The starting design is a 91-residue minibinder directed at an RCK N-terminal domain-containing protein from Clostridium. No experimental measurements are used; all structures and binding effects are computational predictions.

Target sequence: MFVVVISESKFINRYKESLEGLSLDFSNVISPQELSPASSDIFNNYLLKRADVVVIITPKDQFNFYISKVCKTFYETRKVITLINNSNNKDVFASIGVLDVIDFNCYAKETLYKFLEKGAI

Starting design: MEDEDEDEDYQSVFVQISDDMLAEVLRSIKKPGRYYAFIYYRKNGKLKVAVYEIDIEKLSKKEIKAWVRKNVKKILKKVKVYELPDLEFEL

Modelled complex:
């Protein structure tokens, strides 16, 4: 299984120690700048062509959607996992078959709710 | 000079449907004749997108553009429309 990660190196480095138990291969990381619409090289990316799974972790949902779109439609990547920074964008990602979304704000809210419920005991 | 790229290998094409509506068609690298049409338009000040899968024979760039123009109204009746993430996108 060949996994490609699209993220800035400082985001990956910040979480690398926390993620070591997941057996992720951080050697296949593409910088977002290499895939910008201005470069037009996204359709000629060797790693994306080979990828079975693409993981997208960037702070801009418009960019995350752009990459997801190309992966799911042009490359027909088997699985795309993406960060979403605005929960309202979940449905448009689902429209292109990207169901595996990471919504940190949603997770934080769910965790707070669980703590409040536990405290009510 | 629209005909210059008609027979060349292409990954995507843009089709201006009207002043307010743009189609982007992405061709699958894996299956000839599979296309994905992204119909972008503005409604009530918000940018919208509809996505439609086209499974047909392999078409030239000119042929897929014509297909989309002919079928856009039917597509928009069939598919759910979503609000795009905050994209800088000119109609």
């Amino acid at each position: 299984m060949f996994v490609v990660v699209i993220s800035e190196s400082k985001f990956i480095n910040r979480y690398k120690e926390s993620l070591e138990g997941l057996s992720l291969d951080f050697s296949n990381v593409i910088s977002p700048q290499e895939l910008s619409p201005a470069s037009s090289d996204i359709f000629n990316n060797y790693l994306l062509k080979r990828a079975d799974v693409v993981v997208i972790i960037t702070p801009k949902d418009q960019f995350n959607f752009y990459i997801s779109k190309v992966c799911k439609t042009f490359y027909e990547t088997r699985k795309v996992i993406t960060l979403i920074n605005n929960s309202n964008n979940k449905d448009v990602f689902a429209s292109i078959g990207v169901l595996d979304v990471i919504d940190f704000n949603c997770y934080a809210k769910e965790t707070l709710y669980k703590f409040l419920e536990k405290g009510a005991i | 000079m629209e005909d210059e790229d008609e027979d060349e290998d292409y990954q995507s094409v843009f089709v201006q449907i009207s002043d307010d509506m743009l189609a982007e068609v992405l061709r699958s690298i894996k299956k000839p004749g599979r296309y994905y049409a992204f119909i972008y338009y503005r409604k009530n000040g918000k940018l919208k997108v509809a996505v439609y899968e086209i499974d047909i024979e392999k078409l030239s760039k000119k042929e897929i553009k014509a297909w989309v123009r002919k079928n856009v109204k039917k597509i928009l009746k069939k598919v759910k429309v979503y609000e795009l993430p905050d994209l800088e996108f000119e109609l």

The binder lays its strands and adjoining loops against a largely helical target surface. Binder Leu26, Ile29, Tyr36 and Phe38 cover a patch formed by target Phe43, Lys69, Thr73, Phe74 and Tyr75. Binder Glu24 and Arg34 form salt bridges with target Lys69 and Glu76, respectively, while binder Tyr82, Leu84 and Pro85 lie around target Phe65 and Val92. Each step mutates the reference, meaning the best design so far, and is compared with it.

## Step 1: position 26

The first mutation puts isoleucine in place of Leu26, a strand residue resting on target Phe43 and Lys69. The mutant is predicted to bind more avidly and becomes the reference. Ile26 touches target Lys69, Thr73 and Phe74, and binder Tyr36 gains a hydrogen bond to target Glu76. Beta-branched side chains suit strands, and this one may fit the patch better.

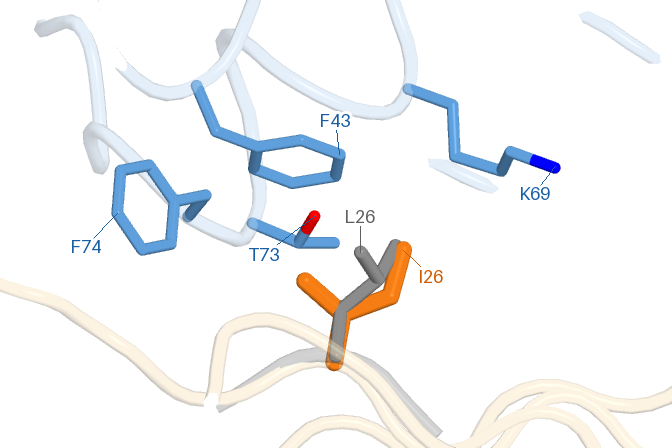
Isoleucine in place of Leu26 near target Phe43, Lys69, Thr73 and Phe74, with the old side chain gray, the new one orange and target residues blue. These views use one predicted model apiece and draw its polar contacts as dashes; a bond that most other predictions lack is treated as absent in the text.

## Step 2: positions 12 and 87

Histidine goes in place of Ser12, a strand residue grazing target Phe43, and isoleucine in place of Leu87, a loop residue against target Gln62 and Asn89. The variant is computed to be affinity-enhancing, and both mutations are kept. His12 packs against Phe43, while Ile87 retains only Gln62. Contact between the two rings may help, but neither mutation is tested alone.

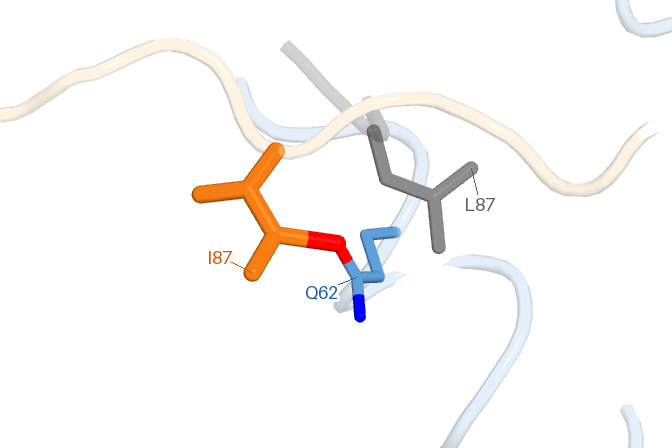
Isoleucine in place of Leu87 near target Gln62, with the old binder overlaid on the new pose.

## Step 3: position 29

Glutamate is tried in place of Ile29, which sits in a loop against target Lys49, Phe74 and Tyr75 and shares a backbone hydrogen bond with Phe74. Put simply, the binder is predicted to stick far less tightly, and the reference stays. Glu29 makes no stable contact, and the pose shifts. A charged carboxylate is probably a poor partner for this aromatic surface.

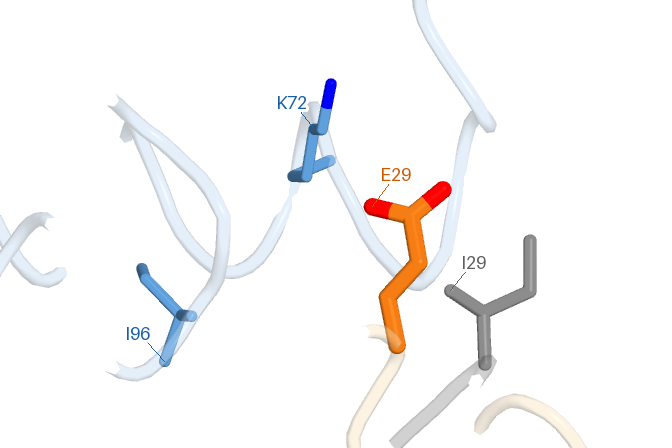
Glutamate in place of Ile29, with target Lys72 and Ile96 drawn and the old binder overlaid on the new pose.

## Step 4: position 36

Serine goes in place of Tyr36, a strand residue that touches target Thr73 and hydrogen-bonds to target Glu76. Predicted binding holds steady, and the reference is unchanged. Ser36 still reaches Thr73 but loses the hydrogen bond, suggesting that both ring and bond are dispensable.

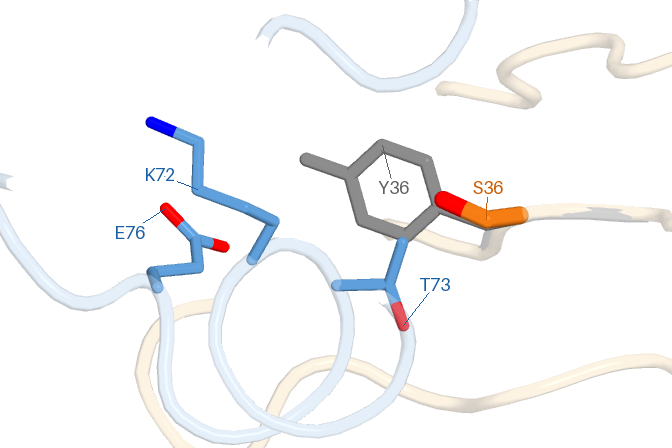
Serine in place of Tyr36 near target Lys72, Thr73 and Glu76.

## Step 5: position 24

This step puts lysine in place of Glu24, the strand residue paired with target Lys69. If it is introduced, binding is expected to weaken sharply, so Glu24 stays. The complex can no longer be modelled with confidence. The charge reversal likely turns an attraction into a repulsion between two lysines.

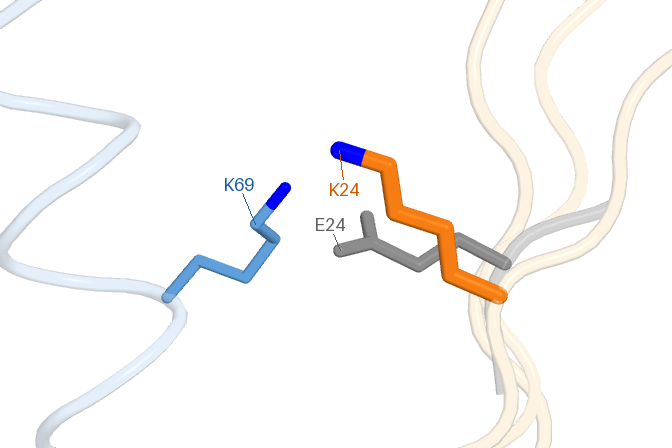
Lysine in place of Glu24 near target Lys69, overlaid on the reference pose.

## Step 6: positions 29 and 36

Methionine goes in place of Ile29, which contacts target Lys49, Phe74 and Tyr75, and leucine in place of Tyr36, which contacts target Thr73 and Glu76. Should both be adopted, the target is predicted to be held more weakly, and the pair is set aside. Met29 preserves the isoleucine's contacts. Leu36 loses the Glu76 bond, and binder Phe38 leaves Thr73. Serine also lacks that bond at no evident cost, so altered packing is a likelier cause.

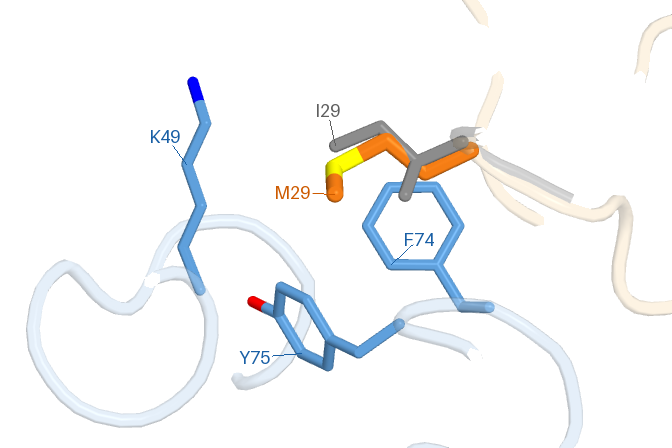
Methionine in place of Ile29 near target Lys49, Phe74 and Tyr75.

## Step 7: positions 24 and 40

Isoleucine goes in place of Glu24 and histidine in place of Tyr40, strand residues that engage target Lys69 by a salt bridge and a hydrogen bond, respectively. The mutant should bind far less avidly by prediction, and is not kept. No reliable pose emerges. As in step 5, Lys69 loses its counter-charge, a plausible cause, although His40 may contribute.

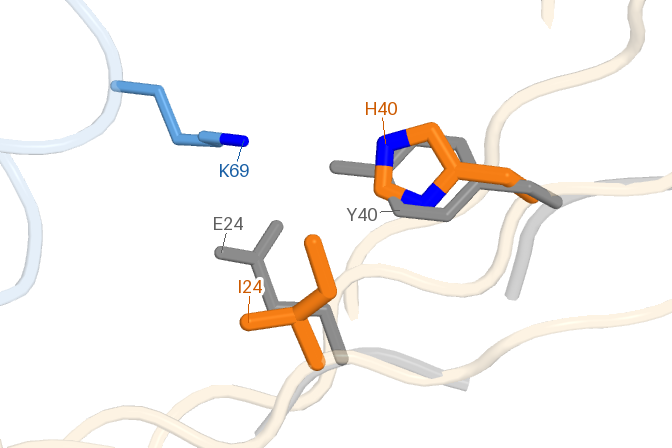
Isoleucine in place of Glu24 and histidine in place of Tyr40 near target Lys69, overlaid on the reference pose.

## Step 8: position 83

Glutamine is tried in place of Glu83, a strand residue that only brushes target Val92. The variant is modelled as affinity-preserving, and the reference stands. Gln83 is equally peripheral, so the charge here probably matters little.

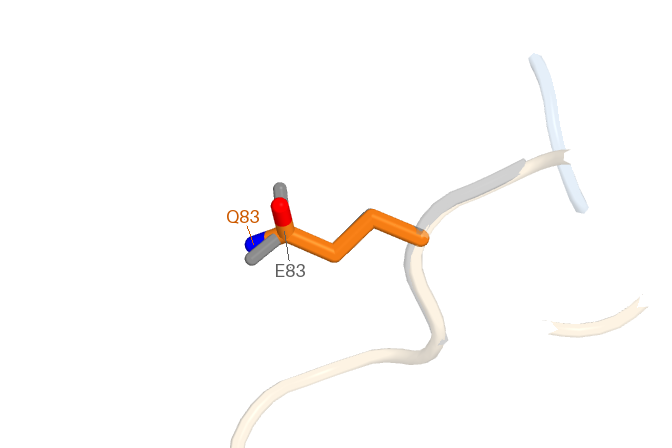
Glutamine in place of Glu83, with no target residue close enough to draw.

## Step 9: positions 11 and 26

Arginine goes in place of Gln11, a loop residue on target Phe43 and Phe74, and glutamine in place of Ile26, which now contacts both rings as well as target Lys69 and Thr73. The binder is predicted to stick much less tightly, and neither mutation is kept. Arg11 retains only Phe74. Gln26 still touches both rings and hydrogen-bonds to Lys69 and Thr73. These bonds may not repay the burial of a polar amide, though the two mutations are not separated.

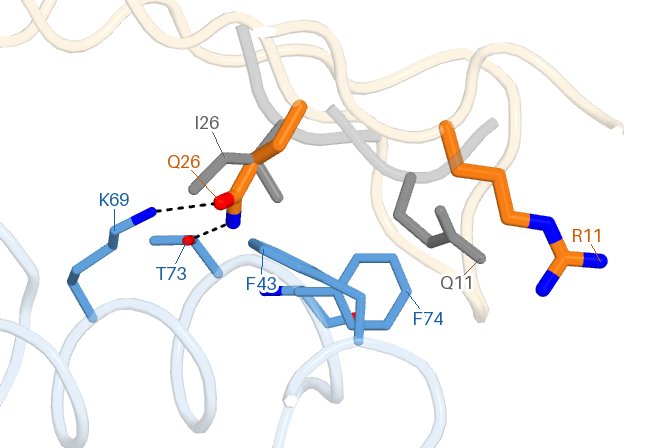
Glutamine in place of Ile26 and arginine in place of Gln11 near target Phe43, Lys69, Thr73 and Phe74.

## Step 10: position 29

Methionine in place of Ile29, facing target Lys49, Phe74 and Tyr75, is now tried alone. Computed binding is essentially unchanged, and Ile29 stays. Met29 keeps all three contacts and the backbone bond, suggesting that hydrophobicity matters more than exact shape. The loss in step 6 therefore points to Leu36, alone or in combination.

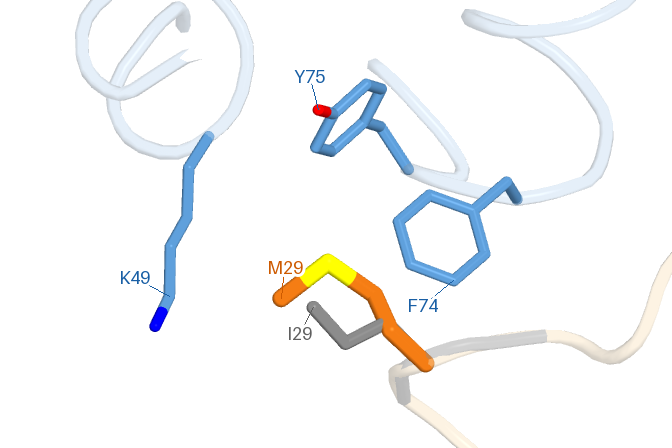
Methionine in place of Ile29 beside target Lys49, Phe74 and Tyr75.

## Step 11: positions 11 and 90

Serine goes in place of Gln11, on target Phe43 and Phe74, and tyrosine in place of Glu90, a loop residue salt-bridged to target Lys60. If both are introduced, binding is expected to stay about the same, so the reference remains. Ser11 touches both rings, while Tyr90 finds no lasting partner. This salt bridge near the binder's end appears expendable.

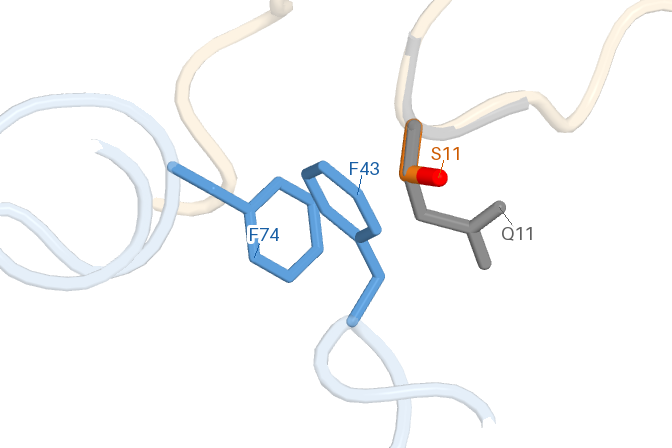
Serine in place of Gln11 near target Phe43 and Phe74.

## Step 12: position 30

Leucine goes in place of Lys30, a loop residue that lies against target Glu76 and hydrogen-bonds to its backbone. Should it be adopted, the predicted hold on the target is weaker, so Lys30 stays. Leu30 still touches Glu76, but both its own hydrogen bond and that of binder Tyr36 disappear. This acidic site probably prefers a positive neighbor to a nonpolar one.

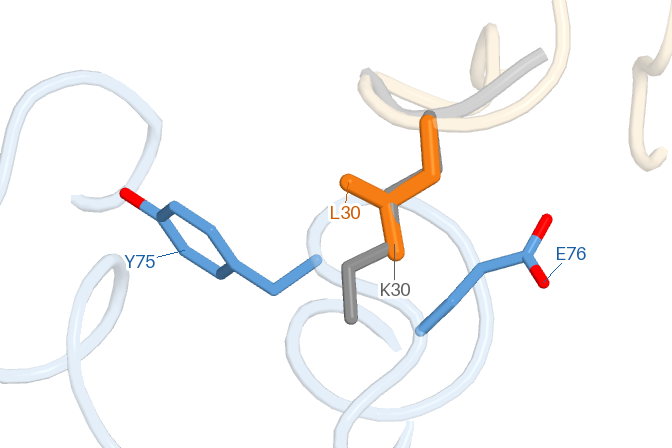
Leucine in place of Lys30 near target Tyr75 and Glu76.

## Step 13: position 40

Tryptophan is tried in place of Tyr40, whose hydroxyl hydrogen-bonds to target Lys69. The mutant is predicted to bind less avidly and is dropped. Trp40 rests on target Phe65 instead, and binder Ile26, Val51 and Tyr82 each lose a contact. The larger ring gives up a bond to Lys69 and may disturb the surrounding fit.

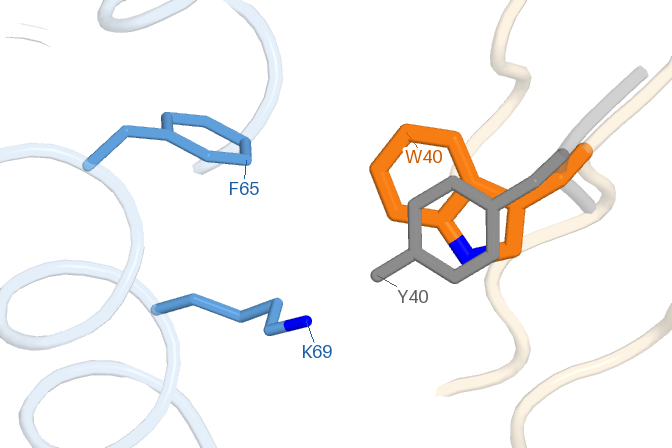
Tryptophan in place of Tyr40 near target Phe65 and Lys69.

## Step 14: position 85

Histidine goes in place of Pro85, a loop residue touching target Asp61, Gln62, Phe65, Asn89 and Val92. The variant is predicted to be affinity-enhancing and becomes the reference. His85 lies against target Asn86, Asn88 and Asn89, and its backbone hydrogen-bonds to Asn89. Binder Asp86 gains a bond to target Asn86, although binder Lys30 loses its bond to target Glu76. Removing proline frees a backbone NH and may let the loop settle against these asparagines.

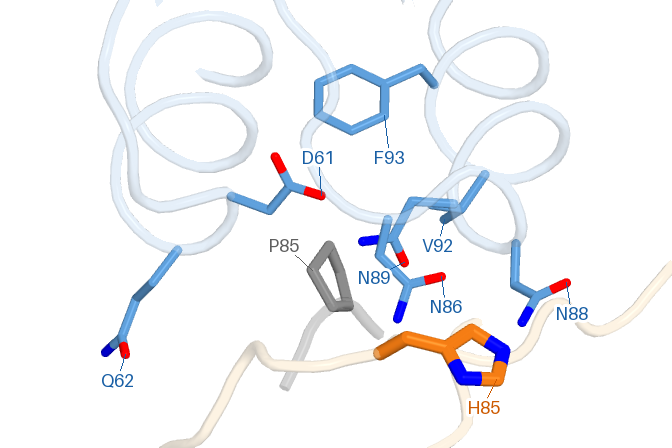
Histidine in place of Pro85 among target Asp61, Gln62, Asn86, Asn88, Asn89 and Val92.

## Step 15: position 11

Lysine is tried in place of Gln11, next to target Phe43 and Phe74. Put simply, the modelled binder sticks about as before, and Gln11 stays. Lys11 keeps both contacts and adds a salt bridge to target Asp41, perhaps too exposed to help. Tolerance of serine and lysine here makes Gln26 the likelier liability in step 9.

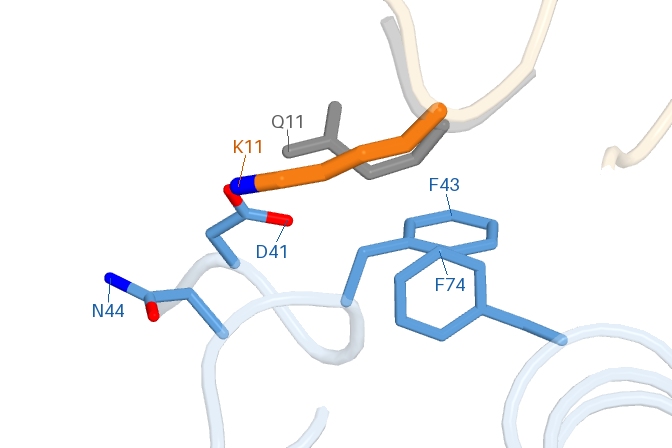
Lysine in place of Gln11 near target Asp41, Phe43, Asn44 and Phe74.

## Step 16: positions 29 and 85

Methionine goes in place of Ile29, on target Lys49, Phe74 and Tyr75, and asparagine in place of His85, on target Asn86, Asn88 and Asn89. Predicted binding holds level, and the reference is retained. Met29 again preserves its contacts. Asn85 keeps the backbone bond to Asn89 and adds side-chain bonds to Asn89 and the Asn88 backbone. The histidine ring itself thus seems unnecessary.

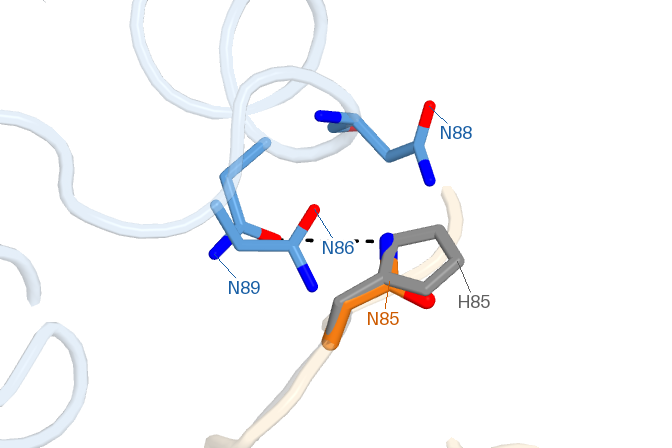
Asparagine in place of His85 near target Asn86, Asn88 and Asn89.

## The resulting design

The best design is that of step 14, carrying His12, Ile26, His85 and Ile87. It has a confidently modelled interface and is predicted to bind far better than the start.

Final sequence: MEDEDEDEDYQHVFVQISDDMLAEVIRSIKKPGRYYAFIYYRKNGKLKVAVYEIDIEKLSKKEIKAWVRKNVKKILKKVKVYELHDIEFEL

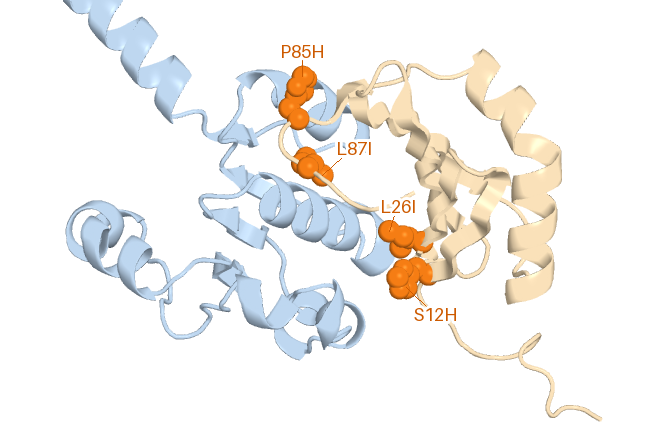
The final complex, with the target pale blue, the binder pale orange and side chains that differ from the start as orange spheres.

## What the target wants

The predictions favor hydrophobic side chains on the patch around target Phe74: isoleucine at binder position 26, and isoleucine or methionine at 29. They favor binder Glu24 and Tyr40 as partners for target Lys69, and binder Lys30 beside target Glu76. At binder position 85, polar histidine or asparagine suits the target's asparagine cluster. His12 and Ile87 are supported only as a pair, while binder positions 11, 83 and 90 appear permissive and 36 accepts serine.

The predictions disfavor removing or reversing the charge at binder position 24, glutamate at 29, leucine at 30 and tryptophan at 40. Glutamine at 26 and leucine at 36 are probably also best avoided, although each appears only alongside another mutation.